User: The target is Multiubiquitin, with this sequence: MTEIASPHISTPRIMVLKVQPGTPPFRIVEIDGEMVCEATGITDVLQVAAVCGITVRDLDDPDVVRWVGGDKFTWLPH

The starting binder is an antibody Fv: VH: EVQLVESGAEVKKPGSSVKVSCKASGGIFSEFVWSWVRQAPGQGLEWMGRIVVVLGTTRYAQKFQGRVTITADESTSTAYMELSSLRSEDTAVYYCARGKKMDITPTWHYWGQGTTVTVSS VL: QSALTQPASVSGSLGQSVTISCTGTSSNIGGGIPVSWYQQHPGKAPNLMIYDTNRASGVSNRFSGSKSGNTASLTISGLQAEDEADYYCSSRDSDYNAVFGGGTKLTVL

A model of the two together, with the target as the first chain:
């Protein structure tokens, strides 16, 4: 085969959106493009992933979780 | 089969509180988001709030913030909505509703039958 | 006050088509946020008809949903007497609260 294969583009099943103001501040979690919860910490992300049948081995794996507007330690507004 | 069965009609005096229950069957109760929606006579639908049961987190419409409390009891598969400091304008039918698993969008496939709450002096 | 604007009433003749609009803003409908549509007959709980542009299970293909710009539309073709009801759109606002449109009474002539 001499054809150059297109790069594999994977969409992670979990997306954690930027911190929103609130009492307490929160981040929207999307799973497969669906809004599943307002999370206030990584424990919440893991709990809802489990309910949705996703085993998260590494929260830093970009094939598993996409963090938007802040990393997994970002839970307060700037 | 999914069924949402709400508690019976209530007549309340101004200044009191009401707590409406919504007992669910079908599916694993804690895997759902439960919303409460009310409708005053001759009026439209009005979202009051929701609870994400697995997390115990709630969100309330601004209009009801400070007066509404939404809770859930996993052991009885029952969601609750309590509204305090009742006024005559709180006279309405109160619905519980849920959609698919883990979905906070206002897309609700299942609704309770509605609970009529009448606030009269 | 509703963040989603619907006409108060719409009418159409048996067998014709009608469209009910639901107008929001760039922060909700215009930002791609899904819109759901509910049908409510008097004395009954609302019934989900459309979520985004998909029909709910068991809903006739006479019902369809669409979006363009800040407006979502529910189109009902081949109007039947049973379609006479109140129709509500729902979406979320920028604070992730659920919101309903004010409702549209459909009269079938």
């Amino acid at each position: 085969m001499t054809e150059i294969a297109s790069p594999h583009i994977s969409t992670p099943r979990i997306m954690v959106l930027k911190v929103q103001p609130g009492t307490p501040p929160f981040r929207i979690v999307e799973i497969d493009g669906e809004m599943v919860c307002e999370a206030t910490g990584i424990t919440d992300v893991l709990q809802v992933a489990a309910v949705c049948g996703i085993t998260v081995r590494d929260l830093d794996d970009p094939d598993v979780v996409r963090w938007v507007g802040g990393d997994k330690f970002t839970w307060l507004p700037h | 089969e999914v069924q949402l069965v709400e508690s019976g009609a209530e007549v309340k005096k101004p200044g009191s509180s009401v707590k409406v229950s919504c007992k669910a069957s079908g599916g694993i109760f804690s895997e759902f988001v439960w919303s409460w929606v009310r409708q005053a006579p001759g009026q439209g639908l009005e979202w009051m709030g929701r609870i994400v049961v697995v997390l115990g987190t709630t969100r309330y419409a601004q209009k009801f913030q400070g007066r509404v409390t939404i809770t859930a009891d996993e052991s009885t598969s029952t969601a609750y909505m309590e509204l305090s400091s009742l006024r005559s304008e709180d006279t309405a039918v109160y619905y519980c509703a849920r959609g698919k698993k883990m979905d906070i969008t206002p897309t609700w496939h299942y609704w309770g039958q509605g609970t009529t709450v009448t606030v009269s002096s | 006050q509703s963040a989603l604007t619907q006409p108060a009433s719409v009418s159409g003749s048996l067998g014709q088509s009608v469209t009910i609009s639901c107008t929001g803003t760039s922060s909700n409908i215009g930002g791609g946020i899904p819109v759901s549509w509910y049908q409510q007959h008097p004395g009954k709980a609302p019934n989900l008809m459309i979520y985004d542009t998909n029909r709910a299970s068991g809903v006739s293909n006479r019902f369809s949903g669409s979006k363009s710009g800040n407006t979502a539309s529910l189109t009902i073709s081949g109007l039947q007497a049973e379609d006479e009801a109140d129709y509500y759109c729902s979406s979320r606002d920028s604070d992730y609260n659920a919101v309903f449109g004010g409702g549209t009474k459909l009269t079938v002539l």

Where do they meet?

Model: The site spans a strand carrying Glu34, Met35, Val36, Cys37 and Glu38, a helix bearing Asp44, Gln47, Val48, Val51 and Cys52, and a patch formed by Gln20, Phe26 and Ile28. VH covers the strand and helix, while VL reaches the patch and Met35.

Binder residues are marked VH or VL and numbered sequentially along each chain, without an antibody numbering scheme; unmarked residues belong to the target. All structures and changes in binding here are computed rather than measured.

User: What does VH Thr105 to Pro do?

Model: This candidate scores far below the starting design, which remains the reference, meaning the best design so far. The CDR-H3 threonine only grazes Met35, yet with proline the binder cannot be placed reliably. Proline restricts the backbone and removes its amide hydrogen, so the loop's shape may suffer.

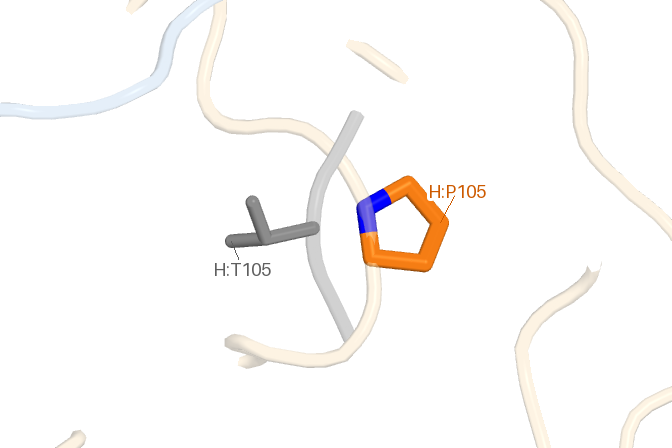
VH Thr105 to Pro, with the old binder overlaid on the new pose, shows the old side chain in gray and the new in orange; target residues, blue elsewhere, are too distant to draw. Only one of the repeated predictions is pictured each time, with dashes for its possible hydrogen bonds; the description keeps to bonds found in a majority of the models.

User: What about VH Ile104 to Tyr with VH Thr105 to Phe?

Model: The modelled interface deteriorates sharply. VH Ile104 in CDR-H3 makes a backbone-to-backbone hydrogen bond with Met35 and rests against Met35, Val36 and Cys37. The candidate has no dependable pose. Adjacent aromatic rings may crowd the strand, but their effects cannot be separated.

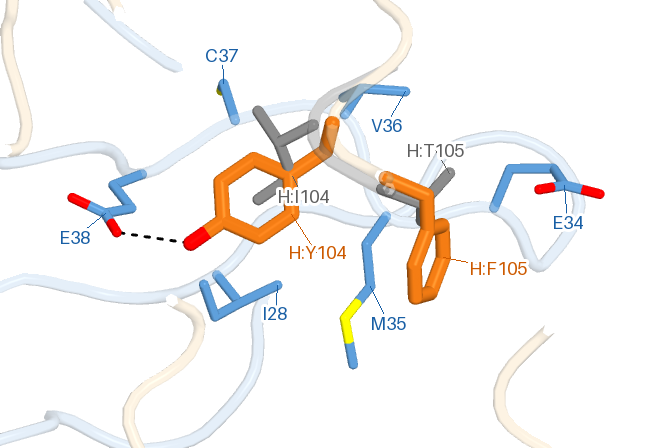
VH Ile104 to Tyr and VH Thr105 to Phe appear with Ile28 and Glu34 through Glu38.

User: And VH Lys101 to Leu?

Model: It is predicted to bind far more weakly. This CDR-H3 lysine lies against Val51, a contact leucine might seem to suit, but the placement becomes uncertain. Losing a positive charge near an acidic strand is one possible cause.

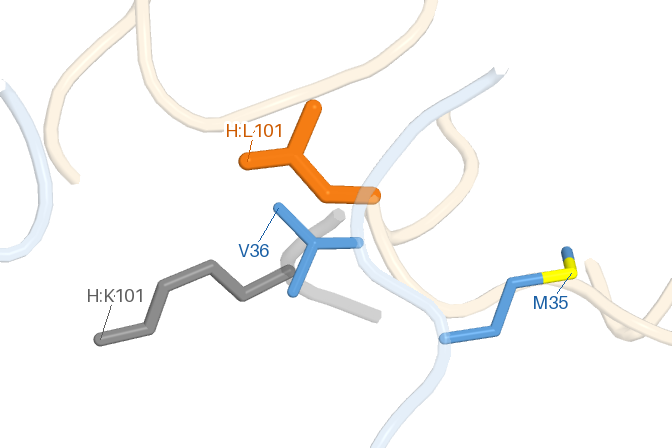
VH Lys101 to Leu is shown with Met35 and Val36, the old binder overlaid on the new pose.

User: How does VL Tyr96 to Leu fare?

Model: It scores below the reference. The CDR-L3 tyrosine spreads across Gln20, Phe26, Ile28 and Met35, whereas leucine keeps only Phe26 and Ile28. VH Arg59 also loses its contact with Phe26. Thinner coverage of the patch plausibly accounts for the loss in this background.

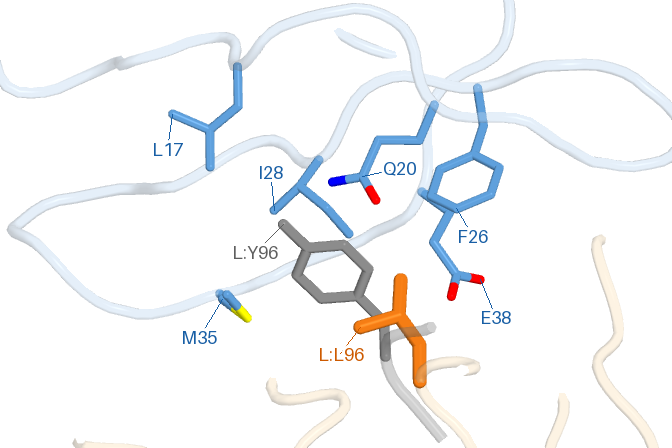
VL Tyr96 to Leu sits among Leu17, Gln20, Phe26, Ile28, Met35 and Glu38.

User: What happens with VH Val33 to Met?

Model: The substitution is expected to reduce affinity greatly. The CDR-H1 valine only brushes Val36, and methionine leaves no trustworthy pose. So light a contact does not explain the drop, though a longer side chain could disturb the neighbouring loops.

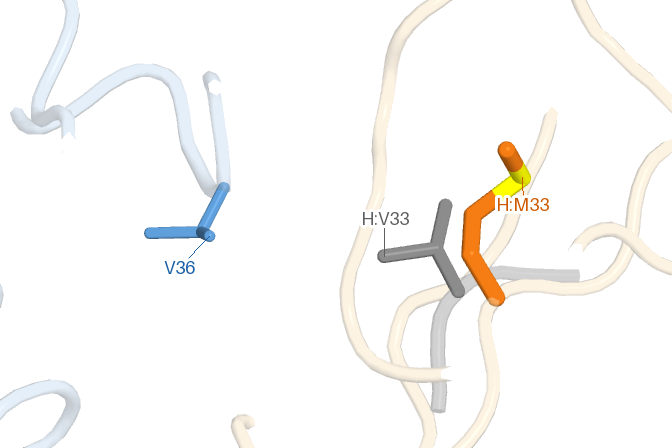
VH Val33 to Met is drawn beside Val36.

User: What about VH Glu31 to Lys?

Model: The modelled interface improves, and this candidate becomes the reference. Both side chains lean on Val51 from CDR-H1, so the contact changes lie elsewhere. VH Lys101 leaves Val51 to pack against Glu34 and takes over the salt bridge from VH Lys100, while VH Arg59 loses Phe26. Replacing an acid with a base probably suits this negatively charged site.

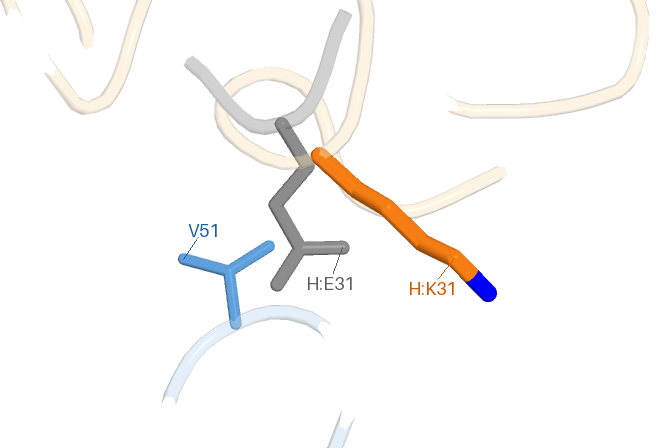
VH Glu31 to Lys is shown next to Val51.

User: With that lysine in place, what does VL Tyr96 to Leu do?

Model: Now it scores about level with the reference, and tyrosine stays. Leucine again gives up Gln20 and Met35 while holding Phe26 and Ile28, but here it also reaches Glu38, and VH Met102 gains Cys52. These additions may offset the loss, suggesting that a substitution's cost depends on its background.

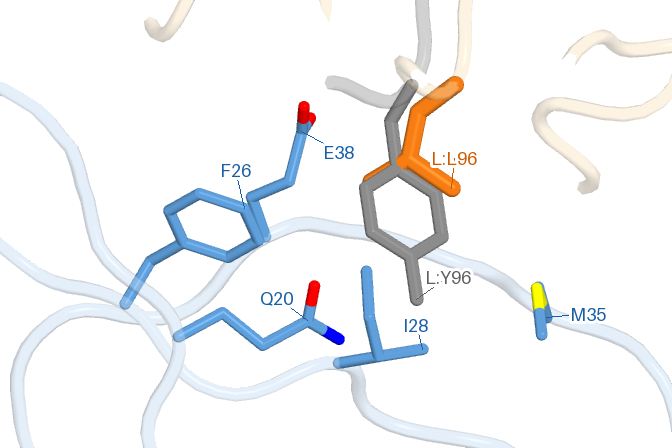
VL Tyr96 to Leu appears with Gln20, Phe26, Ile28, Met35 and Glu38.

User: And VH Arg59 to Gln together with VH Ile104 to Val?

Model: The pair is predicted to bind much more weakly. In the reference, VH Arg59 of CDR-H2 forms a salt bridge with Glu38, and VH Ile104 holds Met35 through its backbone bond and packing. Glutamine removes the charge and valine shortens the side chain. Either could matter, and there is no reliable pose to consult.

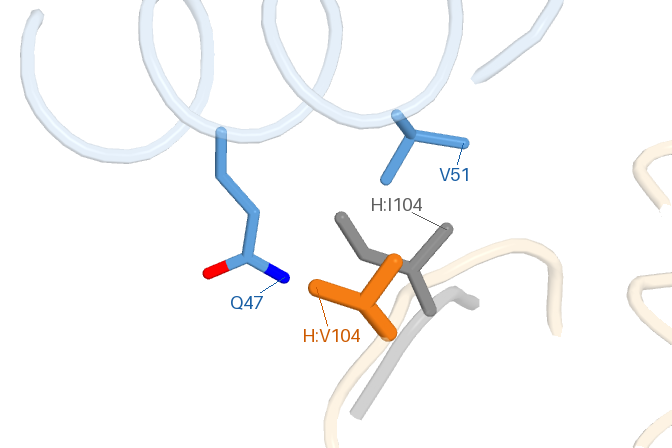
VH Ile104 to Val is shown with Gln47 and Val51, the old binder overlaid on the new pose.

User: How about VH Ile104 to Leu alone?

Model: Predicted binding is essentially unchanged, so isoleucine is kept. Leucine preserves the backbone bond and packing with Met35 and adds Val36 and Cys37, while VH Val54 picks up Gln47. An aliphatic side chain of equal size seems to fit, although the extra contacts bring no clear benefit.

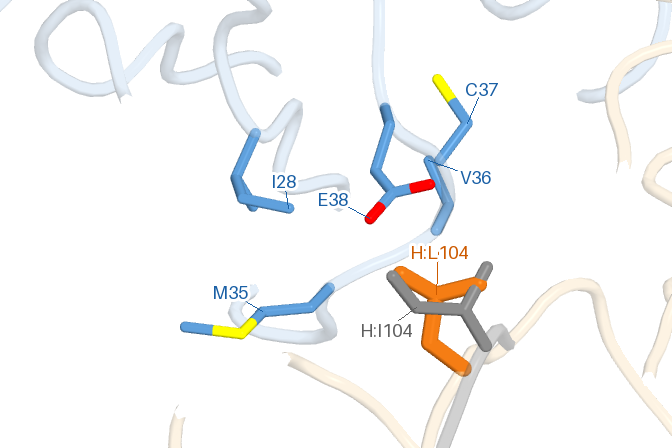
VH Ile104 to Leu faces Ile28 and Met35 through Glu38.

User: What comes of VH Val54 to His plus VH Ile104 to Phe?

Model: This candidate scores far below the reference. VH Val54 in CDR-H2 normally makes a hydrophobic contact with Val51, while VH Ile104 pairs with Met35. With rings at both positions, no convincing arrangement emerges. Excess bulk at the helix, the strand or both is a reasonable guess.

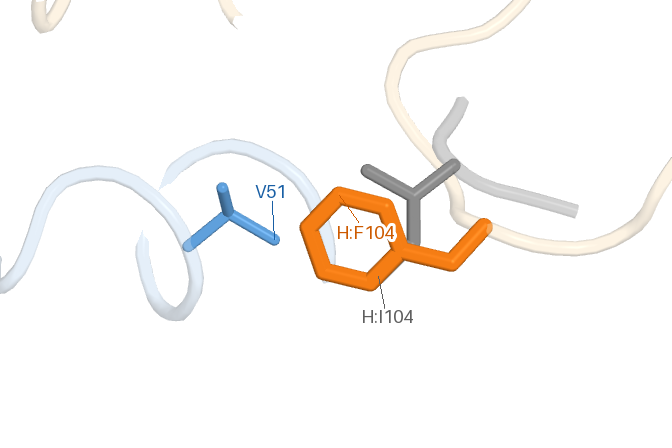
VH Ile104 to Phe is shown with Val51, the old binder overlaid on the new pose.

User: What does VH Thr107 to Arg do?

Model: It is expected to enhance affinity and is carried forward into the new reference. The CDR-H3 threonine has no lasting contact with the target, whereas the longer, positively charged arginine forms a salt bridge with Glu34. That pairing likely drives the gain, perhaps helped by VH Met102 settling against Cys52 and VH Thr105 against Met35.

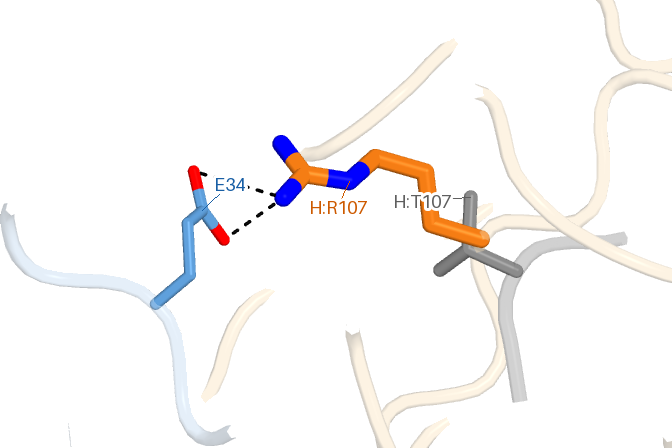
VH Thr107 to Arg is drawn with Glu34.

User: And VH Lys31 to Ile with VH Ile104 to Gly?

Model: The modelled interface deteriorates severely. In this reference VH Lys31 just skims Val51, while VH Ile104 bonds to the Met35 backbone and contacts Met35 and Cys37. The candidate's position is unresolved. Glycine removes packing and may loosen the loop, but the lost lysine charge could also contribute.

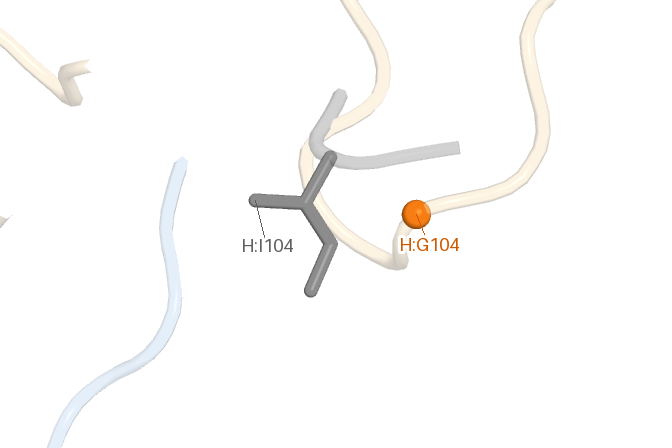
VH Ile104 to Gly is shown with the old binder overlaid on the new pose and no target residue near enough to draw.

User: What about VH Trp34 to Ile with VH Asp103 to Ser?

Model: This candidate is predicted to bind more tightly, and both substitutions enter the reference. VH Asp103 in CDR-H3 places a negative charge near Glu34; serine instead hydrogen-bonds to Glu34 and the Met35 backbone. The gain comes despite VH Lys101 losing its salt bridge, VH Met102 losing Cys52 and VH Ile104 losing Cys37. Relief of repulsion is a plausible reason. VH position 34 in CDR-H1 makes no stable target contact with either side chain, but an indirect contribution cannot be excluded.

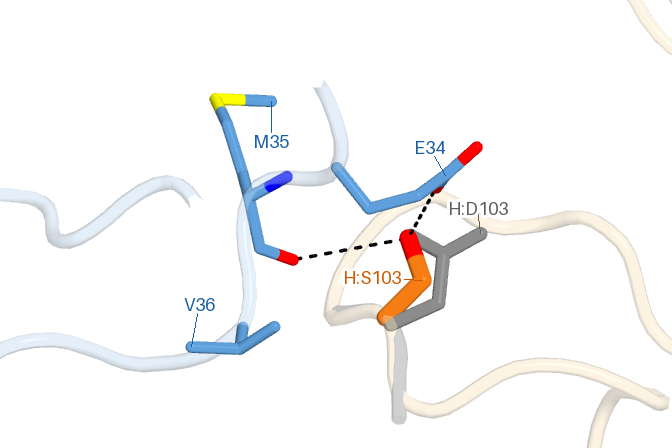
VH Asp103 to Ser lies beside Glu34, Met35 and Val36.

User: How does VH Ser103 to Lys compare?

Model: It scores about the same, so serine stays. Lysine gives up the hydrogen bonds and only grazes Glu34, Met35 and Val36. Meanwhile VH Lys31 shifts from Val51 to Cys52, VH Ile104 regains Cys37 and VH Thr105 meets Met35. Avoiding a negative charge here may matter more than serine's particular bonds.

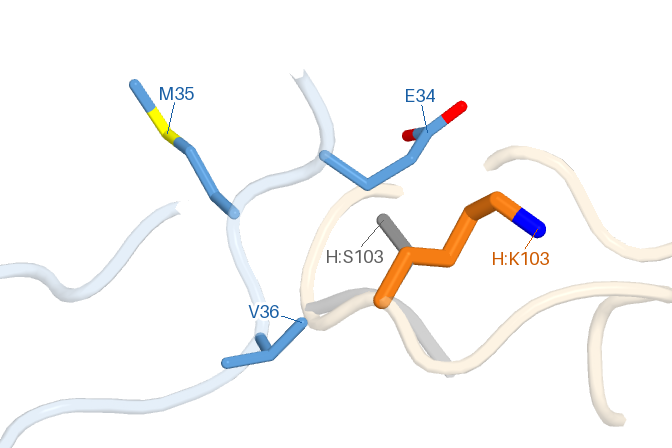
VH Ser103 to Lys appears with Glu34, Met35 and Val36.

User: What happens with VH Ser30 to Arg and VH Ile104 to Pro?

Model: Together they are expected to reduce affinity. In CDR-H1, arginine rests on Val51, which serine scarcely reaches. Proline contacts Met35 and Val36 but lacks an amide hydrogen, and the backbone bond to Met35 disappears. VH Ser103 gains packing against Glu34 as VH Lys101 loses it, and VH Met102 loses Val36. The missing bond is the likeliest cause, though neither substitution is tested alone.

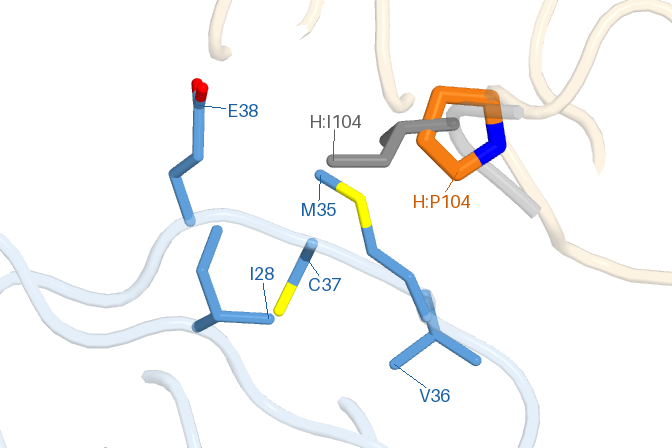
VH Ile104 to Pro is drawn with Ile28 and Met35 through Glu38.

User: And VH Ile104 to Arg?

Model: It scores far below the reference. Arginine keeps the backbone bond, extends its packing from Met35 through Glu38 and forms a salt bridge with Glu38, while VH Val54 gains Gln47. However, VH Ser103 loses its bond to the Met35 backbone and VL Tyr96 loses Phe26. The contacts alone hardly explain so large a drop; confining a long, charged group among hydrophobic residues may be costly.

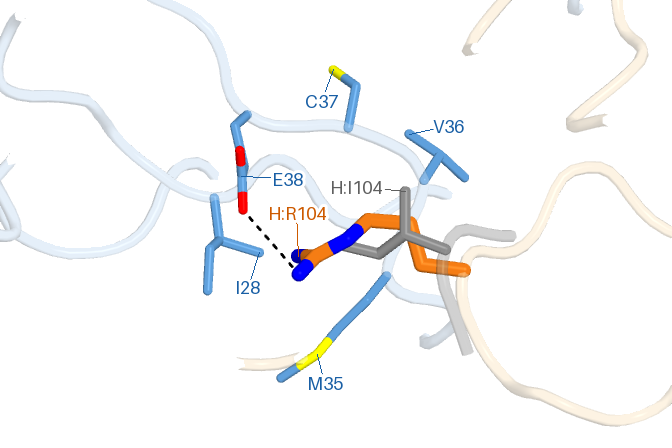
VH Ile104 to Arg sits by Ile28 and Met35 through Glu38.

User: What does VL Tyr96 to Trp do?

Model: The modelled interface holds about steady, and the reference stands. The larger ring keeps Phe26, Ile28 and Met35 and adds Gln20. VH Arg59 gains Phe26, but VL Arg92 loses Met35, so the changes may roughly cancel.

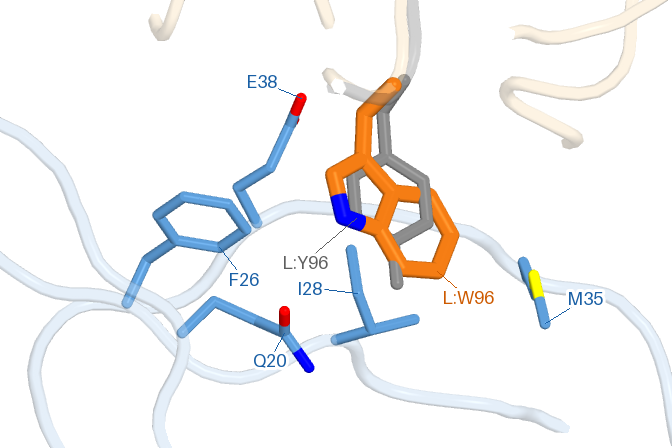
VL Tyr96 to Trp is shown among Gln20, Phe26, Ile28, Met35 and Glu38.

User: How about VH Ser30 to Asn?

Model: Expected affinity barely moves, and serine is retained. Both small polar side chains only brush Val51, consistent with a position on the rim of the interface.

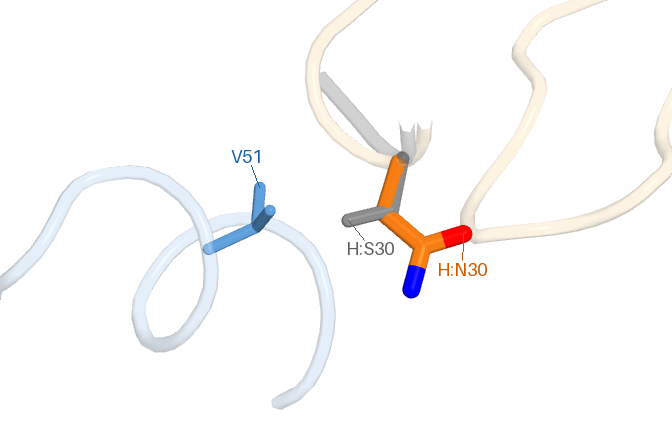
VH Ser30 to Asn appears beside Val51.

User: Which design comes out best overall?

Model: It combines VH Glu31 to Lys, VH Trp34 to Ile, VH Asp103 to Ser and VH Thr107 to Arg. It is predicted to bind far more tightly than the start, with a confidently modelled interface.

Its sequence is: VH: EVQLVESGAEVKKPGSSVKVSCKASGGIFSKFVISWVRQAPGQGLEWMGRIVVVLGTTRYAQKFQGRVTITADESTSTAYMELSSLRSEDTAVYYCARGKKMSITPRWHYWGQGTTVTVSS VL: QSALTQPASVSGSLGQSVTISCTGTSSNIGGGIPVSWYQQHPGKAPNLMIYDTNRASGVSNRFSGSKSGNTASLTISGLQAEDEADYYCSSRDSDYNAVFGGGTKLTVL

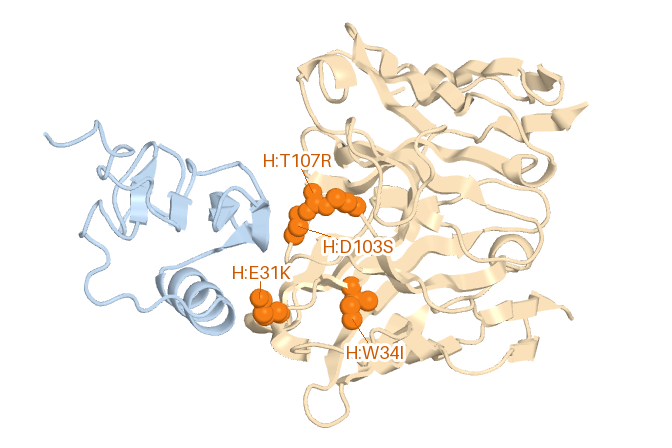
The whole final complex shows the target in pale blue, the binder in pale orange and the side chains that differ from the start as orange spheres.

User: What does this target want from a binder?

Model: The predictions favor a hydrophobic centre flanked by positive charge. At the centre, VH position 104 suits isoleucine or leucine, with its backbone bonded to Met35. VH Met102 covers Val36 and Val48, and the aliphatic VH Val52, VH Val54 and VH Leu55 cover Cys37 and the helix. VL Arg92 leans on Met35. At VL position 96, tyrosine or tryptophan serves Phe26, Ile28 and Met35, while tolerance of leucine depends on the background.

Around that centre, VH Arg50 and VH Arg59 pair with Glu38, and VH Arg107 pairs with Glu34, with VH Lys101 alongside. The predictions prefer lysine to glutamate at VH position 31 and accept serine or lysine at VH position 103.

They argue against acidic side chains facing this site, arginine at VH position 104, leucine at VH position 101, methionine at VH position 33 and proline at VH position 105. Aromatic residues, valine, glycine and proline at VH position 104 also look risky, although each appears only alongside another substitution.